# Substitutions in a minibinder against a plasmid stabilization system protein

The target is a plasmid stabilization system protein from Bacteroidota.

Target sequence: MEIILVWSQLAERQLRSIYDYYYVKASPSVAKKLTNRIVRKVSILEENPLIGQKEELLVDYTEDYRYLVEGNYKIVYWIQKQTITIAAIFDCRQNPVEMKNIT

Starting minibinder sequence: SLEAALAALREIIRNDGLNVFKIQKLFNEVLKKLPKASDIKKAYEGFVAVVKEAAKENAGDEDARDNAEEILKLLKEIYEYFYQQAKEREAQ

Here is the predicted structure of the unmutated complex.
Amino acid sequence: MEIILVWSQLAERQLRSIYDYYYVKASPSVAKKLTNRIVRKVSILEENPLIGQKEELLVDYTEDYRYLVEGNYKIVYWIQKQTITIAAIFDCRQNPVEMKNIT
Amino acid sequence: SLEAALAALREIIRNDGLNVFKIQKLFNEVLKKLPKASDIKKAYEGFVAVVKEAAKENAGDEDARDNAEEILKLLKEIYEYFYQQAKEREAQ
């Protein structure tokens, strides 16, 4: 069975924002290393779709929402059949209530 | 076998260094074939030992140290996933 990994527009914008922030705040090298690490973490889902933890704030939704953590970032995804959608990338230091806005 | 899996890991490190994608992919392939939690744990411990050995041999290389750290975190996450599933099967 072929797994299809899709990035939402929100997640793509958030990844780009993380890159831009660290490009200025630290260096192009740091920005690239961090964002590549996030992308590599996400790629583990192609091998193990259910490896992420269930997202308790979204348990009442139809989709199976889960998350992975990389450094300070929480990567929220959901699974429907053969498709994994990367829904959002949040700073773990952010208020969890904002996460419900991705639905 | 575990010996064959560790030999394959050392070959990746020899040819490609501490390559995050290749090492995590190999580890997943190995664990998918192991039915017992005890064998999953042994494979994890073996992979961790080999990766740490390689990191020591390349201690002066910042990229190798960064990759080793990332690999070790991924190995632990993958291990815990497979180990828990095996323990649940054994409990039934």

All structures and binding outcomes described here are computed predictions, with no experimental measurement behind them.

## Trial 1: D66→E

The substitution D66→E, in helix 4 of the binder, is disfavored by the calculation relative to the starting design, which serves as the reference until a variant improves on it. D66 forms a salt bridge with target K33, whereas the variant cannot be placed on the target with confidence. Glutamate keeps the charge but adds a methylene group, so the reach of the side chain may matter here.

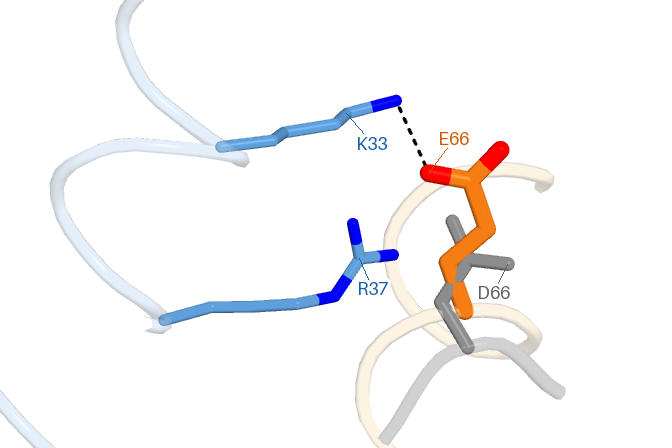
Close-up of D66→E with target K33 and R37, showing the old side chain in gray, the new one in orange and the target residues in blue. The close-ups each come from a single predicted structure, whose polar contacts are dashed; some don't hold up in repeat predictions, and the text doesn't count them.

## Trial 2: Y81→L

With Y81→L, further along helix 4, the design is a poorer predicted binder. The tyrosine of the reference lies against target N48, L50 and I51, all in a loop, and no reliable binding mode emerges with leucine. Although still hydrophobic, leucine probably covers this patch less well than a broad aromatic ring.

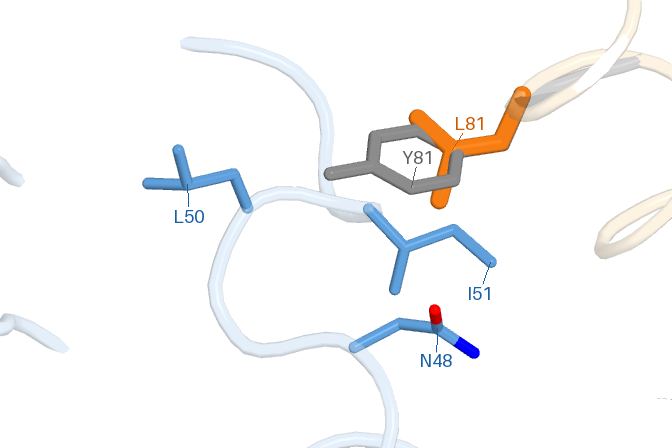
Y81→L with target N48, L50 and I51, the variant superimposed on the pose of the reference.

## Trial 3: E70→D

E70→D in helix 4 is inferior by the score. Binder E70 rests against target R37 and R40 and makes a salt bridge with R40, while the placement of the aspartate variant is uncertain. Since the charge is unchanged, a plausible cause is that the shorter side chain offers less packing surface and reaches the arginine less easily.

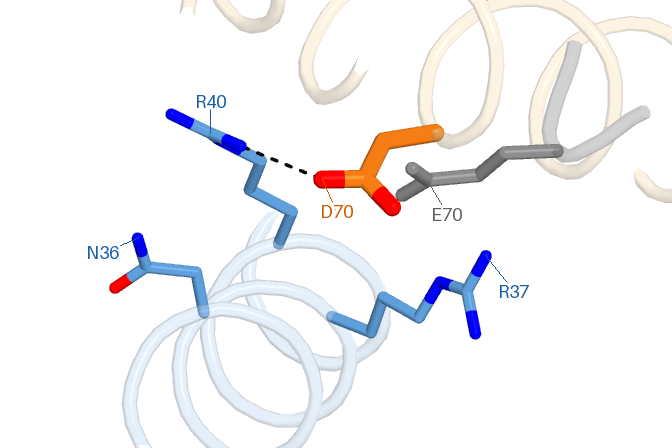
E70→D in the binder, shown with target N36, R37 and R40.

## Trial 4: L74→V

The helix 4 substitution L74→V is predicted to destabilize the complex. L74 contacts target K41, whose long aliphatic stem can partner a nonpolar residue, and the valine variant has no dependable docked structure. Valine is shorter, and its β-branching suits a helix less well, so either property could contribute.

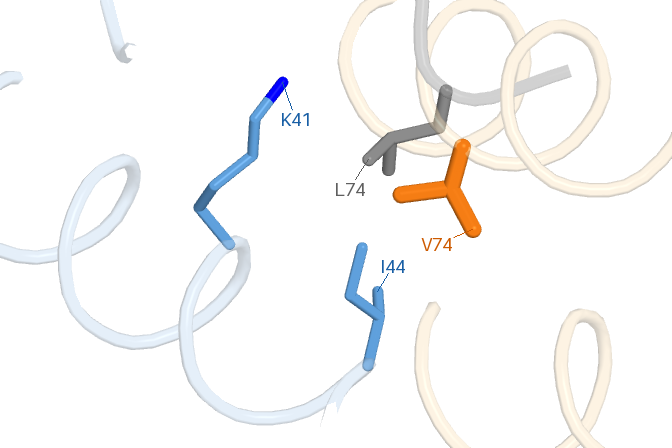
L74→V beside target K41 and I44.

## Trial 5: E70→Y

The calculation disfavors E70→Y in helix 4 of the binder. Tyrosine removes the negative charge that pairs with target R40 and puts a ring where glutamate fits against R37 and R40. Aromatic rings can stack on arginine, but this complex is too uncertain to show whether that happens. Loss of the salt bridge is a reasonable, though unproven, explanation.

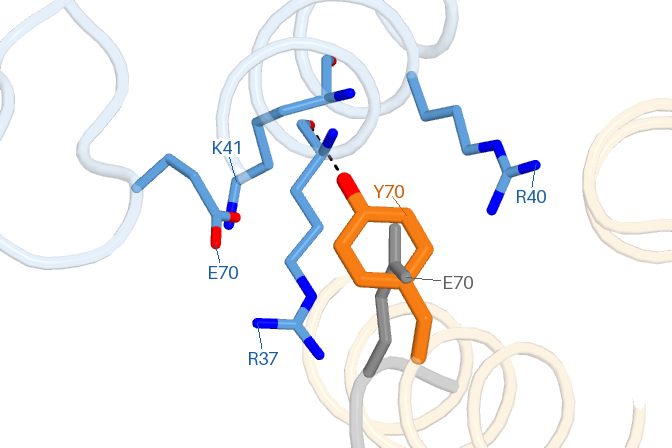
Binder E70→Y with target R37, R40, K41 and the target's own E70.

## Trial 6: Y81→I

Y81→I in helix 4 gives a poorer predicted binder than the reference. The contacts of the tyrosine with target N48, L50 and I51 give way to a complex with no well-defined arrangement. Together with the leucine trial, this suggests that hydrophobicity alone is insufficient and that the loop prefers the size, flatness or hydroxyl group of tyrosine.

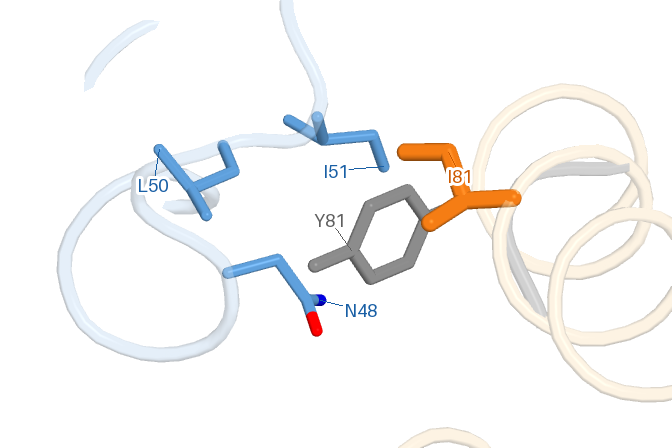
Y81→I overlaid on the reference pose, with target N48, L50 and I51.

## Trial 7: D66→A

The variant carrying D66→A in helix 4 is inferior by the score. Alanine cannot form the salt bridge that aspartate makes with target K33, and the model does not settle on a trustworthy complex. As glutamate is also disfavored, the position appears to need both a negative charge and the short reach of aspartate.

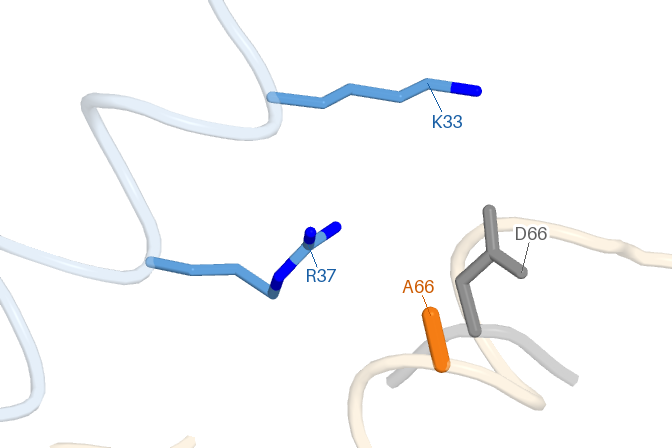
D66→A, drawn with target K33 and R37.

## Trial 8: I78→M

I78→M, also in helix 4, is predicted to destabilize the complex, and the starting design remains the reference. I78 makes a hydrophobic contact with target I44, but the methionine variant is not docked reliably enough to assign contacts. A longer, more flexible chain may fill this space less well than compact isoleucine.

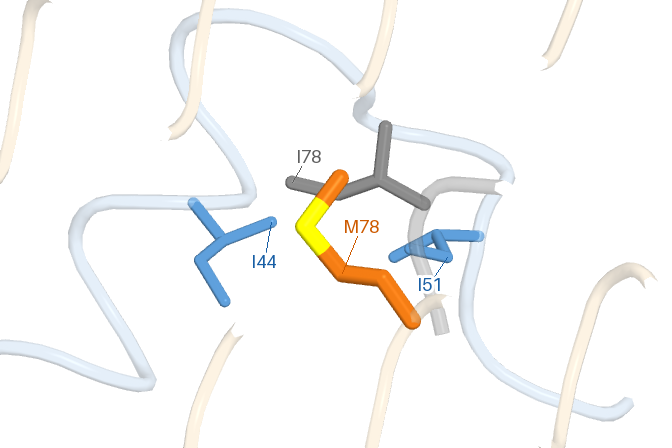
I78→M with target I44 and I51.

## Trial 9: N28→S

In helix 2, N28→S is favored by the calculation, and the variant becomes the reference. Serine does what asparagine does, lying against target E47 and hydrogen bonding to target N48. The differences arise elsewhere: binder F21 gains contact with target S43, binder Q24 with target I44, and binder K25 with target E47, while binder I78 loses its contact with I44. The smaller side chain may let helix 2 settle closer to the target without giving up the hydrogen bond.

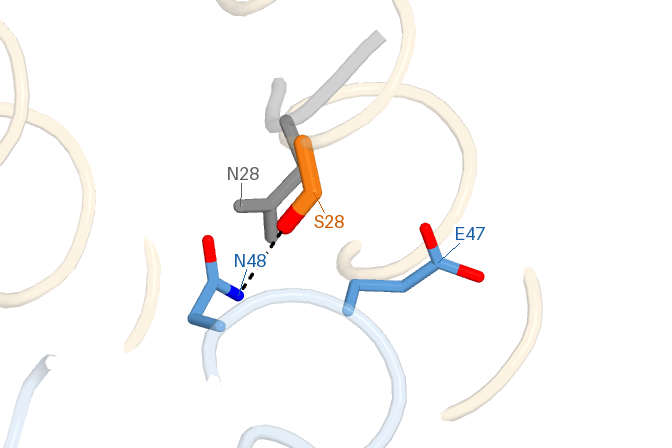
N28→S next to target E47 and N48.

## Trial 10: F21→V

F21→V in helix 2 yields a far better predicted binder and is carried forward with S28. Phenylalanine touches target R40 and S43, whereas valine touches only R40. One helical turn away, binder K25 exchanges its packing against target E47 for a salt bridge with target E46.

The large gain thus comes with less contact at the substituted position. One interpretation is that the bulky ring holds helix 2 in a less suitable position, and that valine preserves the packing on R40 while allowing the neighboring charges to pair.

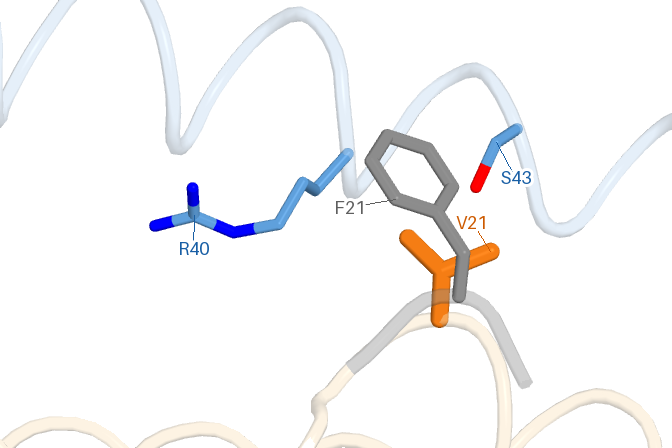
F21→V with target R40 and S43.

## Trial 11: K32→E

The charge reversal K32→E in helix 2 is strongly disfavored by the calculation. In the reference, K32 forms a salt bridge with target E47 and also hydrogen bonds to its backbone. The variant has no credible bound arrangement. Glutamate can reproduce neither interaction and would place a negative charge opposite E47, which probably accounts for the size of the penalty.

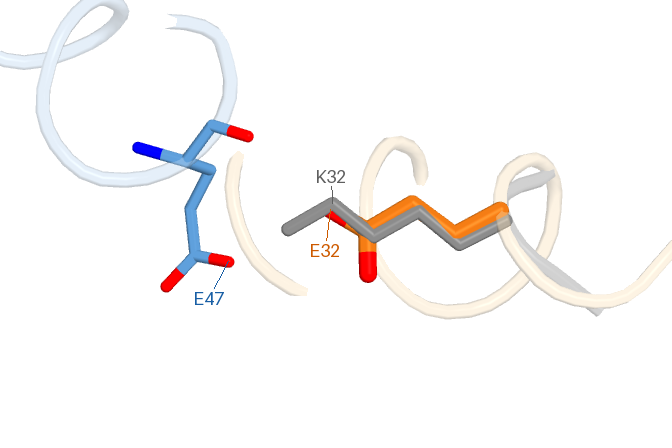
K32→E and target E47, with the variant laid over the reference pose.

## Trial 12: F82→H

F82→H in helix 4 is superior by the score and joins V21 and S28 in the reference. Phenylalanine only grazes target N48, while histidine forms a hydrogen bond with it. A ring with polar nitrogen atoms is a natural partner for an asparagine, and this may underlie the gain. Binder L74 also comes into contact with target I44, and binder K32 loses its hydrogen bond to the backbone of target E47 but keeps the salt bridge.

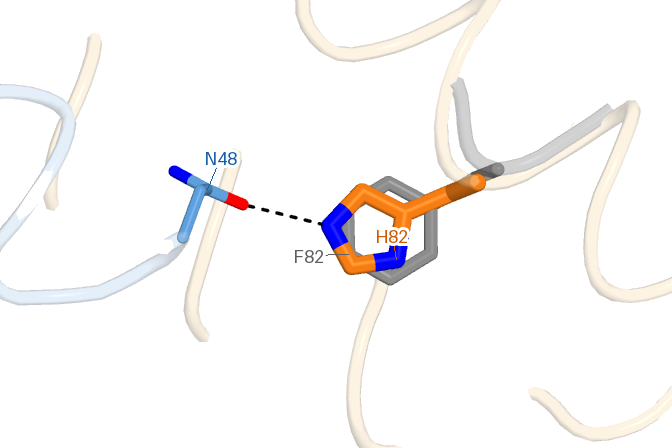
F82→H beside target N48.

## Trial 13: Q24→T

Q24→T in helix 2 leaves predicted binding about the same and is not retained. Glutamine hydrogen bonds to target S43 and lies against target I44, whereas the shorter threonine makes only marginal contact with I44. At the same time, binder K73 is no longer close to the similarly charged target R37. Relief of that repulsion could offset the lost contacts, or those contacts may simply contribute little.

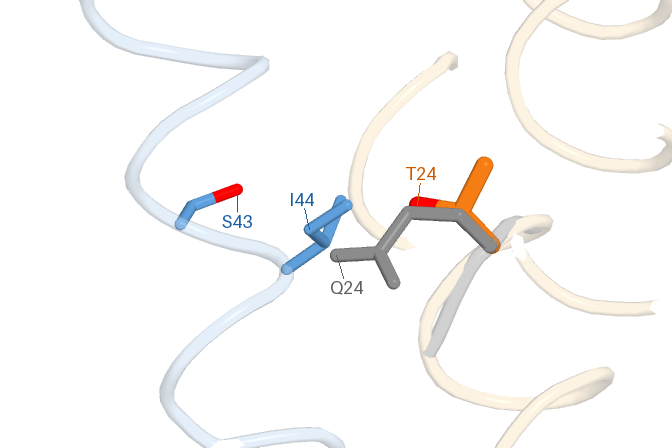
Q24→T with target S43 and I44.

## Trial 14: A86→L

The calculation is essentially indifferent to A86→L, late in helix 4, so the reference keeps alanine. Neither residue makes persistent contact with the target, and the added hydrophobic surface apparently finds no partner there. The hydrogen bond from binder K32 to the backbone of target E47 reappears without evident benefit.

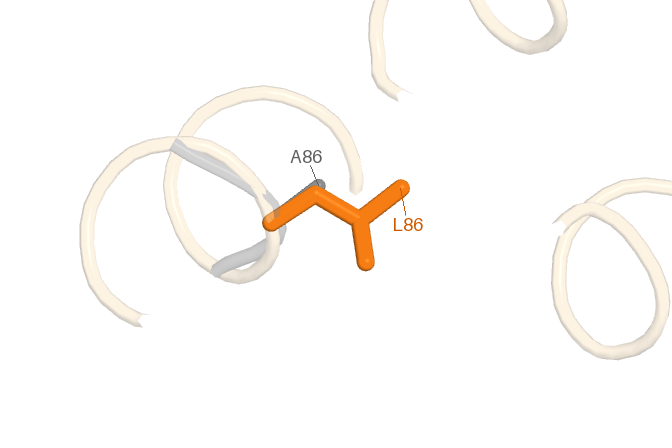
A86→L, with no target residue near enough to be drawn.

## Trial 15: E70→Y with V21, S28 and H82

Made in helix 4 of the current reference, E70→Y is predicted to destabilize the complex. Unlike in trial 5, the new contacts can be examined. Tyrosine lies against target R37, R40 and the target's own E70, and it hydrogen bonds to that glutamate and to the backbone of R37. Binder N67 also gains a hydrogen bond to target R40.

Against these gains, R40 loses both its salt bridge with binder E70 and its packing with binder V21. The charge pair and the valine contact seem to be worth more than the wider set of interactions that tyrosine brings.

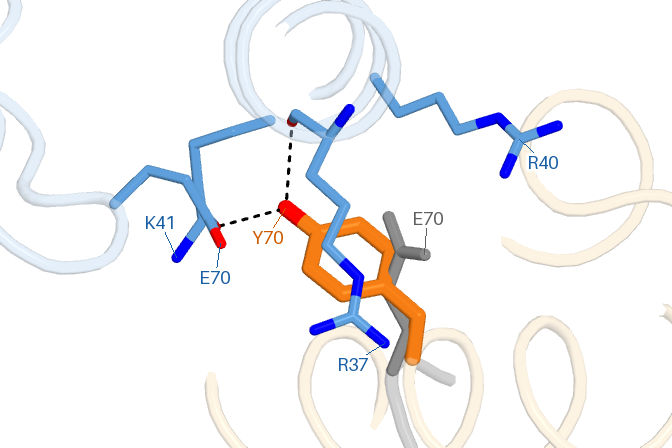
Binder E70→Y in the current reference, with target R37, R40, K41 and E70.

## Trial 16: S28→F

S28→F in helix 2 is far inferior by the score. Phenylalanine still contacts target E47, but it cannot make the hydrogen bond that serine forms with target N48. Binder Q24 also loses its hydrogen bond to target S43 and its packing against target I44.

New salt bridges join binder K25 to target E47 and binder D63 to target K33, and binder E29 is no longer near the like charge of E47, yet these changes do not compensate. The ring probably displaces helix 2, an inference consistent with the preference for serine over asparagine.

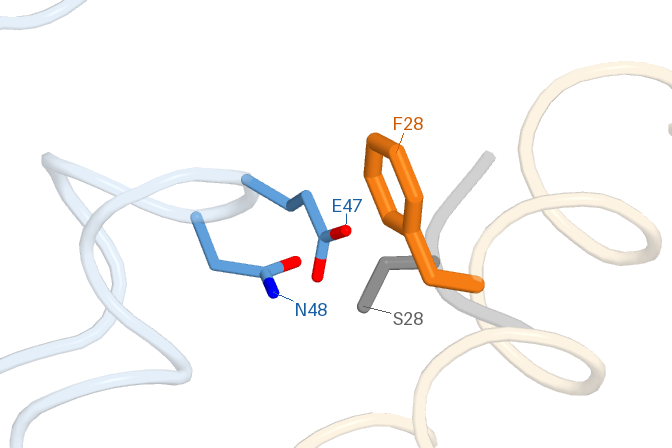
S28→F, shown with target E47 and N48.

## Trial 17: K41→L

K41→L, in helix 3 of the binder, is about level with the reference by the score and is not adopted. This position, which is distinct from target K41, has no sustained contact with the target as either lysine or leucine. That separation from the interface is the likely reason why removing a charge matters so little.

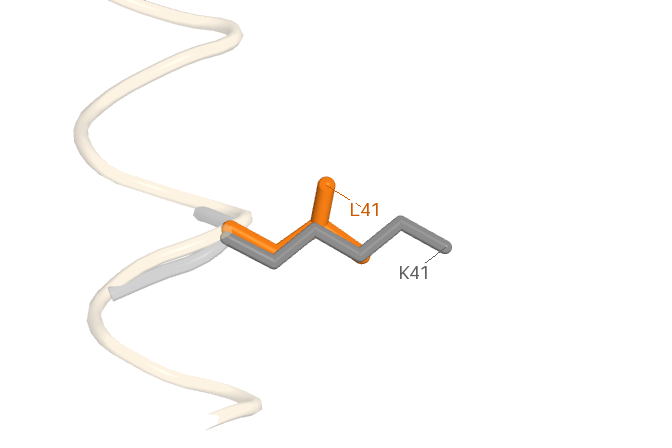
Binder K41→L, with no target residue close enough to appear.

## The design combining F21→V, N28→S and F82→H

The best design overall carries F21→V, N28→S and F82→H. It is a far better predicted binder than the starting design, and its interface is modeled with confidence.

Final sequence: SLEAALAALREIIRNDGLNVVKIQKLFSEVLKKLPKASDIKKAYEGFVAVVKEAAKENAGDEDARDNAEEILKLLKEIYEYHYQQAKEREAQ

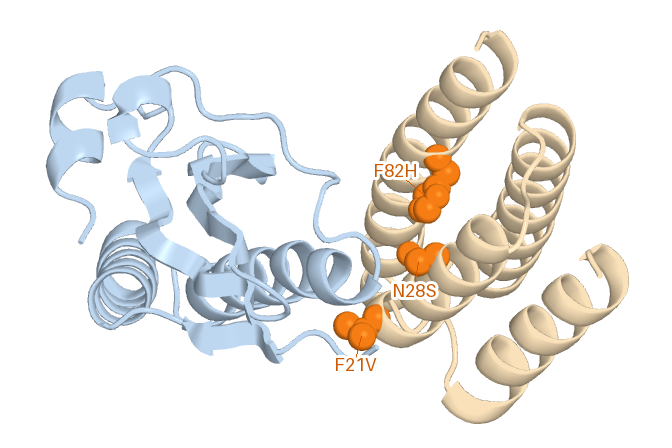
The whole final complex, with the target in pale blue, the binder in pale orange and the substituted side chains V21, S28 and H82 as orange spheres.

## What the predictions favor against this target

The predictions favor a binder whose helices 2 and 4 match the charges along a target helix and cover the adjoining loop. On helix 4, the acidic D66, E70 and E77 pair with target K33, R40 and K41, respectively. Length appears to matter as well as charge, with aspartate preferred at 66 and glutamate at 70. On helix 2, the basic K25 and K32 pair with target E46 and E47. The roles of K25 and E77 rest on modeled contacts alone, since neither is substituted.

Helix 2 is favored with compact side chains at two positions: valine at 21, which joins V20 against target R40, and serine at 28, which hydrogen bonds to target N48. On helix 4, the calculation prefers leucine at 74 against target K41 and I44, tyrosine at 81 over target L50 and I51, and histidine at 82 as a polar partner for N48.

The predictions argue most strongly against an acidic residue at binder position 32 and against phenylalanine at 21 or 28. They also disfavor resizing or neutralizing the acids at 66 and 70 and, in the starting design, valine at 74, methionine at 78, and leucine or isoleucine at 81. The substitutions at binder positions 41 and 86, outside the interface, offer no predicted advantage.